The target is a bacterial plasmid stabilization protein. Its site combines a helix, several strands and their connecting loops, and offers both hydrophobic and charged side chains.

Target sequence: MYKVVLTKQAENFFNLVMKSQPQMGLRISKVIDLLSEEPQCGVPLHGELKGLYKYRVGTYRIIYQISHSKLIITVIDK

The binder is a 92-residue minibinder that faces this site mainly with its first two strands and second helix.

Starting sequence: SPEEEALVAAIIRQRGNILNISVEIADENGKTSTAEGDVNISSEALIDRSLDRLMRRVRKKLRLLRLLGLARYIYRLLRALVQDIIKDDAEQ

Backbone model:
């Protein structure tokens, strides 16, 4: 099981999504749990983002890293 | 090294051709700083100019945190994320 690390800003944003769009918030939460167990489910990025992955959830995208150092970046498409 | 222990996150909200990007940088001691800006993806020239403007703000925050070594990494990260968003838009 991999450790998912969110920055304070990312956690605050997920809390806001959970409040405003509870069904979307739940879907994102389930994907984060899935990625903690099977991080290779996302699409690998390339070029300067080599080593990062993308997983789409509706209009949201989760960008994450599989490594000893963890970097979680949330891309939001509205 | 301080750069290896730092955390970087970006929150991007898309409104048409405008990406509102917020970059959070947290040093190894938990001290944080945030830089925000809009990137206009209507053309490569606009991407270059608006991303350069955002990066000037990011570098100011990195300087305050003594993490200027991350500037090149963050620029490459943001540019690649912008290009990925453009690719997704084109594929619909």
């Amino acid at each position: 099981m991999y450790k998912v690390v969110l920055t304070k800003q990312a956690e605050n944003f997920f809390n806001l999504v959970m409040k405003s769009q509870p069904q979307m918030g739940l879907r994102i939460s389930k994907v984060i749990d899935l990625l903690s167990e099977e991080p290779q489910c996302g699409v690998p990025l390339h070029g300067e983002l080599k080593g990062l992955y993308k997983y789409r959830v509706g209009t949201y995208r989760i960008i994450y890293q599989i490594s000893h150092s963890k970097l979680i970046i949330t891309v939001i498409d509205k | 090294s301080p750069e290896e222990e730092a955390l970087v996150a970006a929150i991007i909200r898309q409104r048409g051709n405008i990406l509102n990007i917020s970059v959070e940088i947290a040093d190894e001691n938990g001290k944080t700083s945030t830089a925000e800006g809009d990137v206009n993806i209507s053309s490569e020239a606009l991407i270059d100019r608006s991303l350069d403007r955002l990066m000037r703000r990011v570098r100011k925050k990195l300087r305050l945190l003594r993490l200027l070594g991350l500037a090149r990494y963050i620029y490459r990260l943001l540019r690649a994320l912008v290009q990925d968003i453009i690719k997704d838009d084109a594929e619909q």

All structures are models, and whether a substitution strengthens, weakens or maintains binding is computed, not measured. Substitutions are always in the binder, and each variant is made from the running best, initially the starting design.

How does Arg15Phe/Asp88Glu compare with the start?

Result: It scores below it. Arg15, on strand 1, only grazes target Lys78, while Asp88, on helix 2, forms salt bridges with target Lys54, Arg56 and Arg61. Glutamate keeps that charge, but the variant cannot be placed reliably, and neither substitution can be singled out.

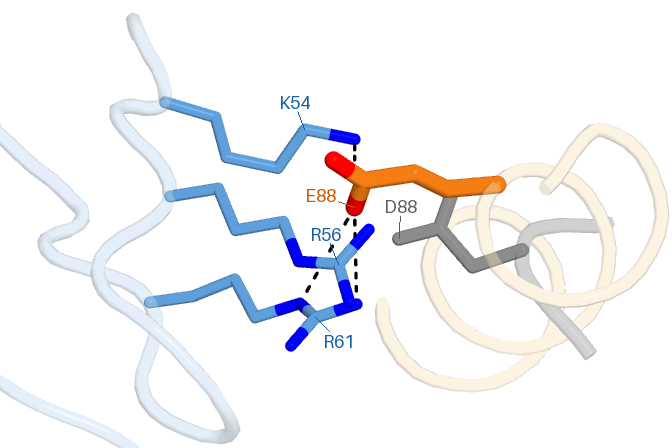
Asp88Glu near target Lys54, Arg56 and Arg61, with the old side chain gray, the new one orange and target residues blue. Throughout, dashed lines are the polar contacts of just the one model drawn; a bond that most other predictions lack is treated as absent in the text.

What does Ile11Val/Ile12Thr do on strand 1?

Result: The variant scores below the running best. Ile11 rests against target Gln9 and Phe13, and Ile12 brushes target Val75 and Ile76. Both replacements offer less hydrophobic surface, a possible cause, though the new binding mode is uncertain.

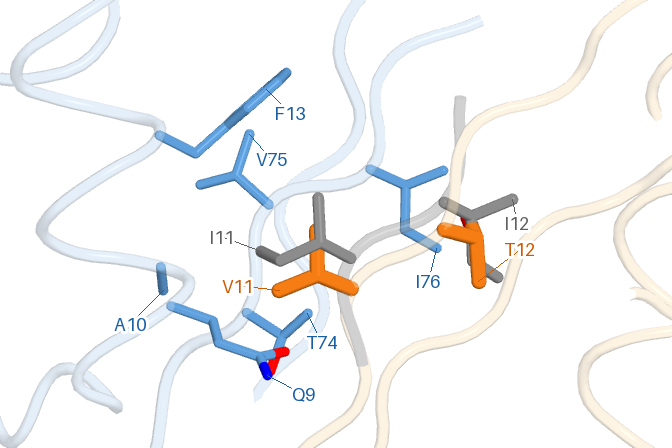
Ile11Val/Ile12Thr with target Gln9, Phe13, Val75 and Ile76.

How does Leu7Val/Lys87Arg fare?

Result: This pair scores below the running best. Leu7, on strand 1, lightly touches target Val5, Thr7 and Lys70, and Lys87, on helix 2, has no lasting partner. No dependable complex emerges, and these faint contacts do not explain why.

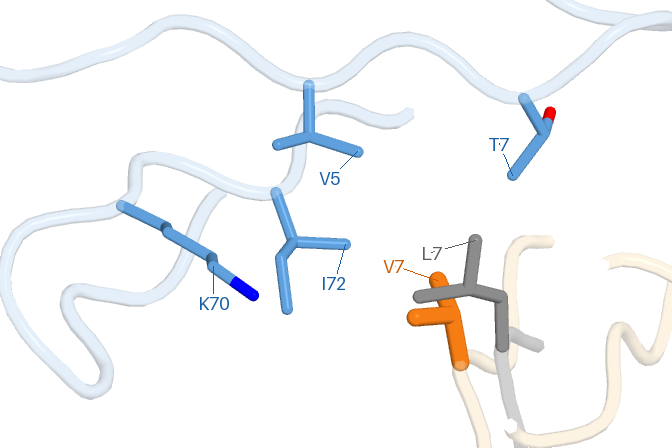
Leu7Val with target Val5, Thr7 and Lys70.

What is the effect of Glu24His on strand 2?

Result: It scores below the running best. Glu24 lies against target Thr7 and Gln9, hydrogen bonding to Thr7 and the Gln9 backbone. A shorter, largely neutral histidine may not replace those bonds in this setting, and its placement is unresolved.

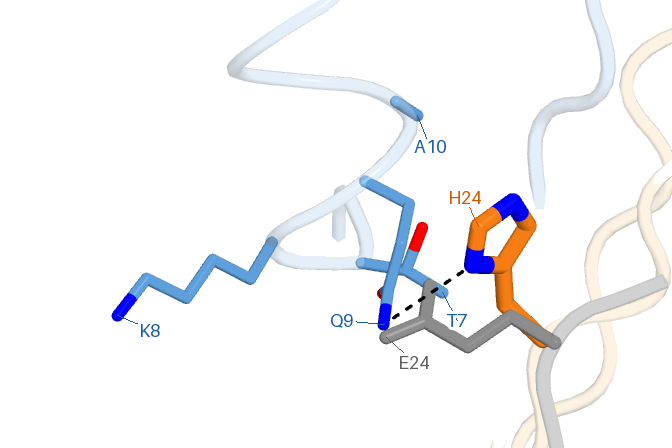
Glu24His with target Thr7, Lys8 and Gln9.

What follows from Ala9Ser on strand 1?

Result: It scores above the running best and is carried forward. Ala9 simply leans on target Thr7. Serine keeps that contact and adds hydrogen bonds to target Thr7 and Gln9, so a small hydroxyl appears to suit this polar patch. Elsewhere, binder Ala80 meets target Glu48, while binder Leu81 leaves target Ile63.

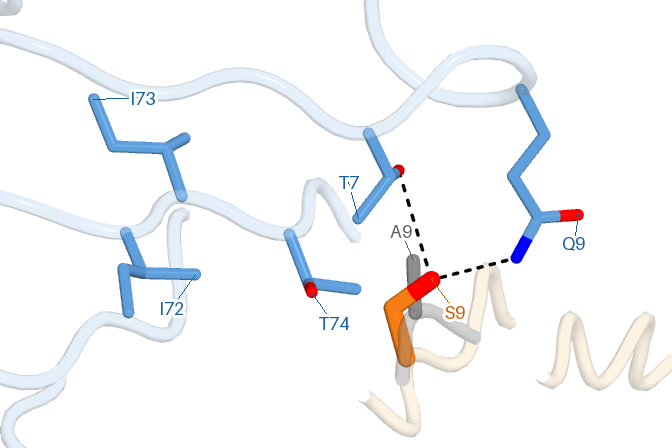
Ala9Ser with target Thr7 and Gln9.

How does Glu91Asp, late in helix 2, compare?

Result: It scores level with the running best and is not kept. Neither acid makes a persistent contact with the target, which probably explains why chain length matters little here.

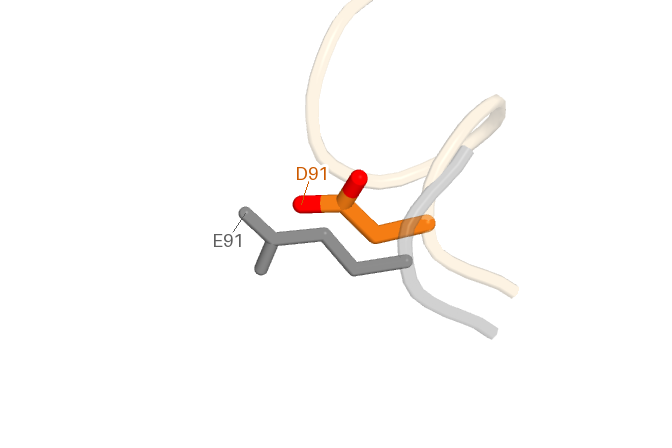
Glu91Asp, with no target residue near enough to draw.

What happens with Glu24His/Ala26Glu/Asp84Glu?

Result: The variant scores above the running best and replaces it. On strand 2, His24 gives up the hydrogen bonds that Glu24 now makes to the backbone of target Lys8 and Gln9, and lies against Thr7 and Gln9. Glu26 reaches target Lys8 and bonds to its backbone, where alanine had no regular contact. On helix 2, Glu84 preserves the salt bridge to target Lys54.

The binder also shifts: its Gly30 bonds to target Lys8 and its Leu81 regains target Ile63, while backbone bonds from its Ser9 to target Gln9 and its Ile12 to target Asp77 disappear. Glu26 may compensate for the change at 24, which scored lower alone, but the contributions are not separated.

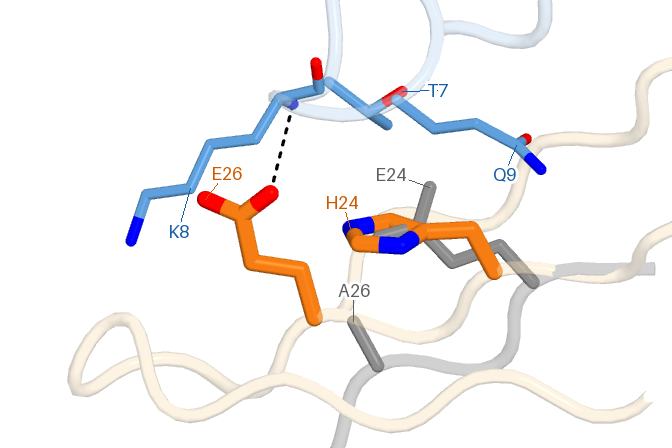
Glu24His/Ala26Glu with target Thr7, Lys8 and Gln9.

Where does Glu4Tyr/Leu7Ser/Glu84Gln stand?

Result: It scores far below the running best. Glu4, in a loop, skims target Ser69, Leu7 sits against target Thr7, and Glu84 pairs with target Lys54. Serine offers less to pack with and glutamine cannot form a salt bridge. Either could matter, but the modelled complex is too uncertain to tell.

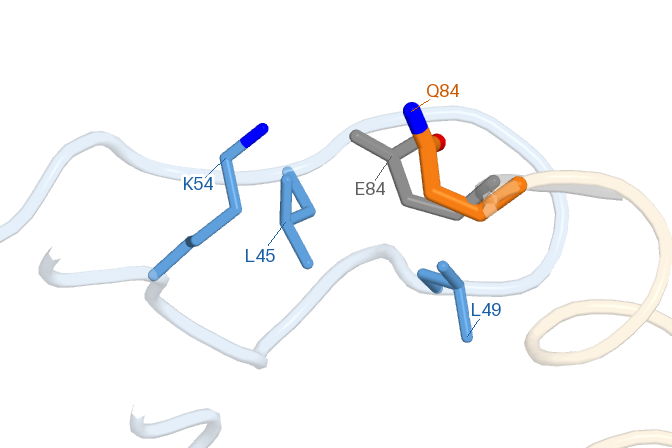
Glu84Gln with target Leu45, Leu49 and Lys54.

What does Val8Met do on strand 1?

Result: It scores above the running best and is retained. Val8 nestles against target Leu71, whereas methionine only brushes target Thr7 and Ile72. Contacts from binder Leu7 to target Thr7 and binder Ala80 to target Glu48 also lapse, so the contacts do not account for the gain.

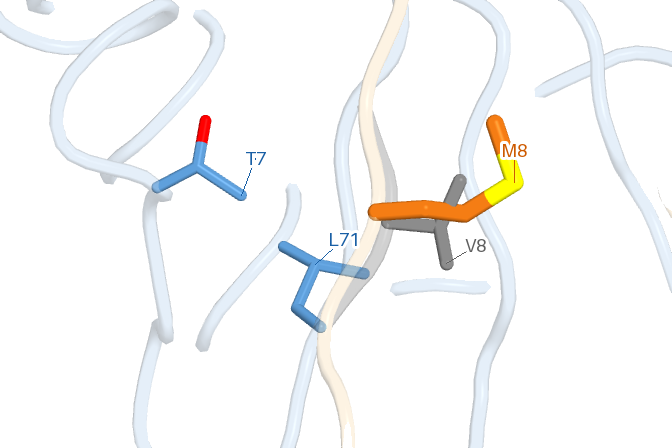
Val8Met with target Thr7 and Leu71.

How does Ala80Gly/Glu91Asp fare on helix 2?

Result: The pair scores above the running best and takes its place. Ala80 rests on target Leu49, while glycine hardly touches Glu48 and Leu49. Binder Arg76 now reaches target Glu48, and position 91 remains free. Since Glu91Asp alone made no clear difference earlier, glycine is the likelier cause, perhaps by making room for the helix to settle.

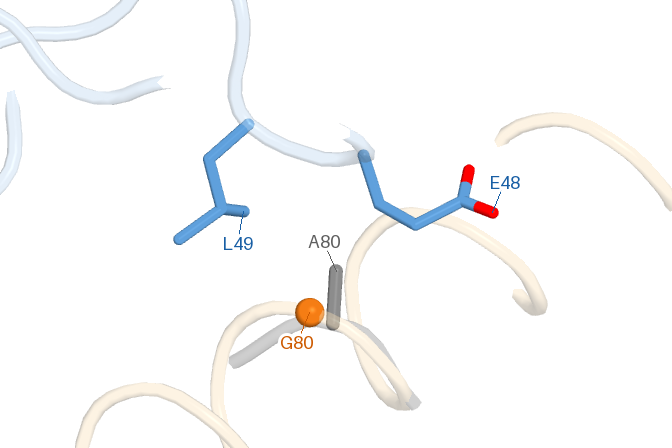
Ala80Gly with target Glu48 and Leu49.

What comes of Ser9Ala/Glu26Asp/Arg76Lys?

Result: This variant scores far below the running best. Ala9 cannot make serine's hydrogen bonds to target Thr7 and Gln9, and binder Ile11 and Ser22 lose Gln9 too. On helix 2, Lys76 only grazes target Glu48, with which arginine forms a salt bridge. Asp26 keeps glutamate's contacts, so suspicion falls more on positions 9 and 76.

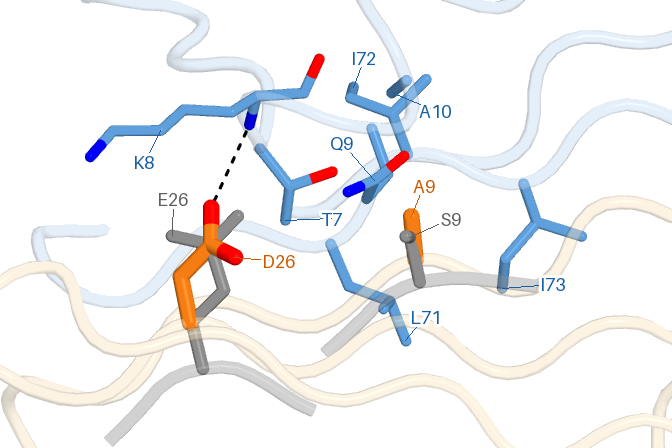
Ser9Ala/Glu26Asp with target Thr7, Lys8 and Gln9.

How does Glu26His/Gly80Phe/Asp89Gln compare?

Result: It scores far below the running best, with no trustworthy binding mode. It replaces Glu26, which bonds to the target Lys8 backbone, and helix 2's Asp89, which pairs with target Lys78. It also puts a large ring where glycine borders target Glu48 and Leu49. Any of these could be costly.

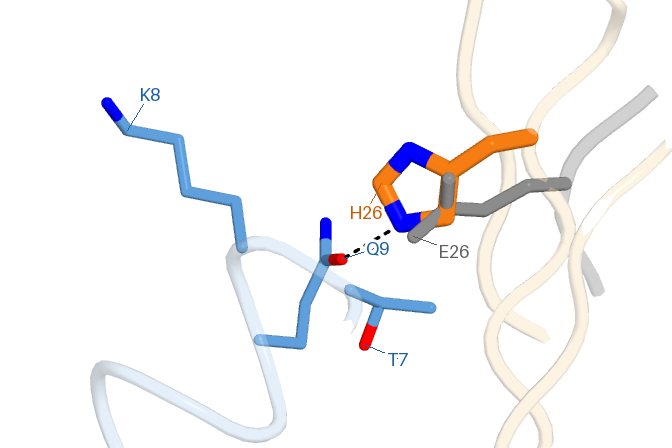
Glu26His with target Thr7, Lys8 and Gln9.

What is the effect of Ile11Val/Glu26Ala?

Result: The pair scores far below the running best. Val11 still meets target Gln9 and Phe13, but Ala26 loses glutamate's hold on target Thr7 and the Lys8 backbone. Binder Glu84 leaves target Leu49, and binder Arg15 approaches the like-charged target Lys78. Position 26 shows the clearer loss, though valine may contribute.

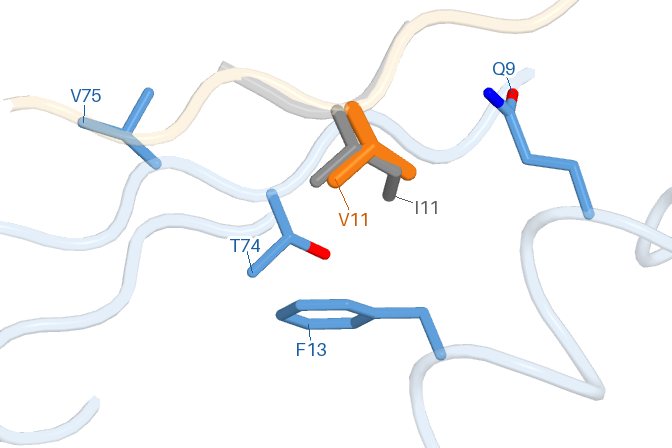
Ile11Val with target Gln9 and Phe13.

What happens with Ala10Leu/Glu26His?

Result: It scores far below the running best and cannot be positioned with confidence. Ala10, on strand 1, just touches target Gln9, Thr74 and Val75, so leucine might crowd them. Histidine again displaces the glutamate that bonds to the target Lys8 backbone, and either change could be responsible.

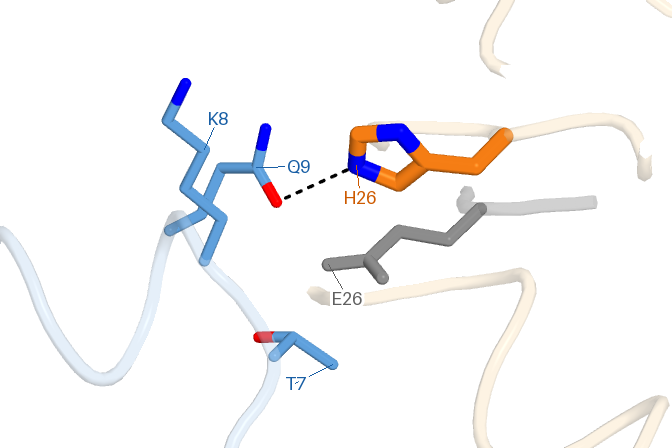
Glu26His beside target Thr7, Lys8 and Gln9.

Where does Leu7Tyr/Ile11Val/Arg76Lys stand?

Result: This combination scores far below the running best. Leu7 lies against target Val5, whereas tyrosine merely skims target Lys70. Val11 keeps target Gln9 and Phe13, and Lys76 touches target Glu48 without the salt bridge. Binder Glu26 also leaves target Thr7, so several losses may add up.

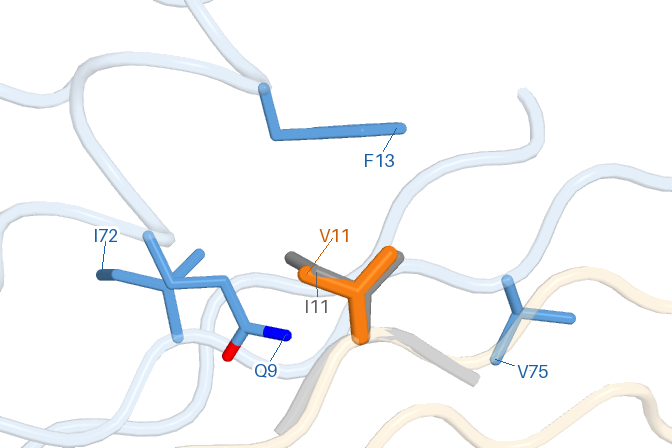
Ile11Val with target Gln9, Phe13 and Val75.

What does Asp88Leu do on helix 2?

Result: It scores below the running best. Asp88 forms salt bridges with target Lys54, Arg61 and Lys78, while leucine only rests against Arg61. This lone substitution suggests that the basic cluster prefers an opposite charge to hydrophobic surface.

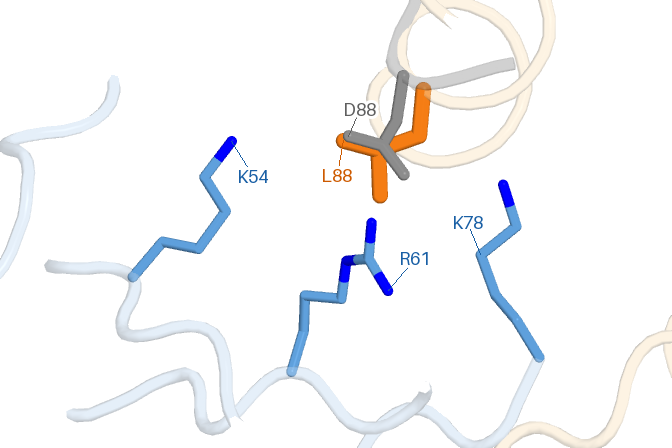
Asp88Leu with target Lys54, Arg61 and Lys78.

How does His24Ser fare on strand 2?

Result: It scores about even with the running best, and histidine stays. Serine keeps the contact with target Gln9 but loses Thr7. With Glu26 present, the ring appears dispensable.

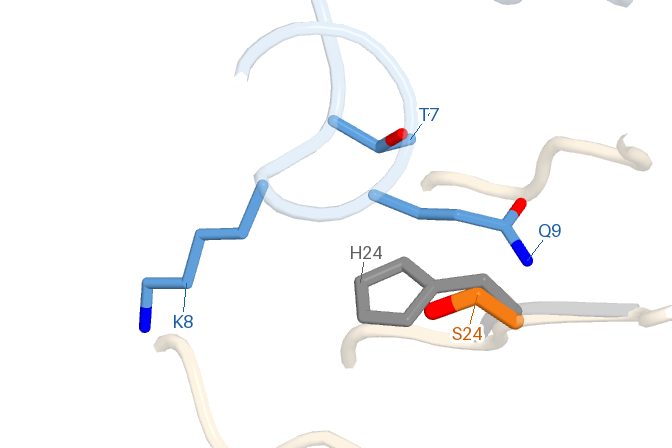
His24Ser with target Thr7, Lys8 and Gln9.

What follows from Leu81Tyr on helix 2?

Result: It scores on a par with the running best and is not adopted. Tyrosine keeps leucine's contacts with target Leu49 and Ile63 and adds Thr74. Binder Ala10 gains backbone hydrogen bonds to target Gln9 and Thr74, and binder Asp88 presses against target Lys78. The added contacts bring no clear predicted benefit.

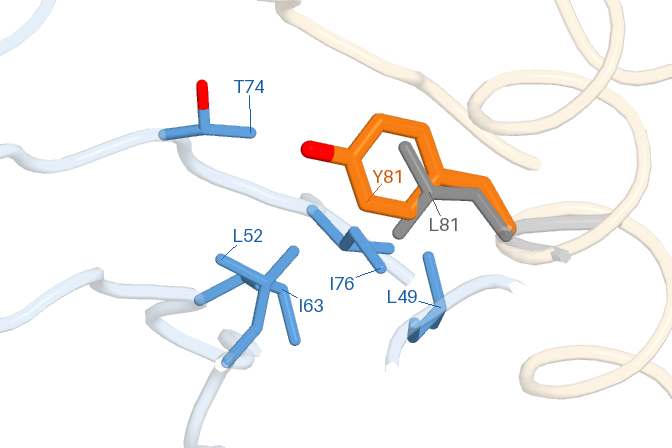
Leu81Tyr with target Leu49, Ile63 and Thr74.

The overall best carries Val8Met/Ala9Ser/Glu24His/Ala26Glu/Ala80Gly/Asp84Glu/Glu91Asp. It scores far above the start, and its interface is predicted with confidence.

Final sequence: SPEEEALMSAIIRQRGNILNISVHIEDENGKTSTAEGDVNISSEALIDRSLDRLMRRVRKKLRLLRLLGLARYIYRLLRGLVQEIIKDDADQ

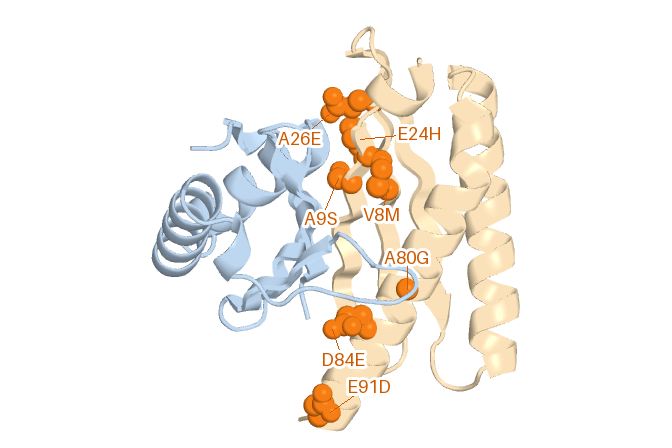
The final complex, with the target pale blue, the binder pale orange and side chains that differ from the start as orange spheres.

The predictions favor a binder whose strands hydrogen bond to target Thr7, Lys8 and Gln9. That means a small hydroxyl at binder position 9 and probably glutamate at 26, supported by Ser22, while 24 accepts histidine or serine once Glu26 is present. Binder Ile11 covers target Phe13, Leu7 meets target Val5, and Ile12 pairs its backbone with target Val75. Methionine is preferred to valine at 8, for reasons that remain unclear.

On helix 2, the models favor complementary charges: an acid at 88 for target Lys54, Arg61 and Lys78, accompanied by Glu84 for Lys54, Asp89 for Lys78 and Arg76 for Glu48. Leucine or tyrosine at 81 covers target Leu49 and Ile63, Ile85 meets target Ile76, and glycine appears to suit 80.

The predictions argue most directly against replacing Asp88 with leucine, reverting Ser9 to alanine, or introducing His24 on its own. They also discourage valine at 11, lysine at 76, phenylalanine at 80, and replacing Leu7 or Glu26, although those substitutions appear only in combination with others.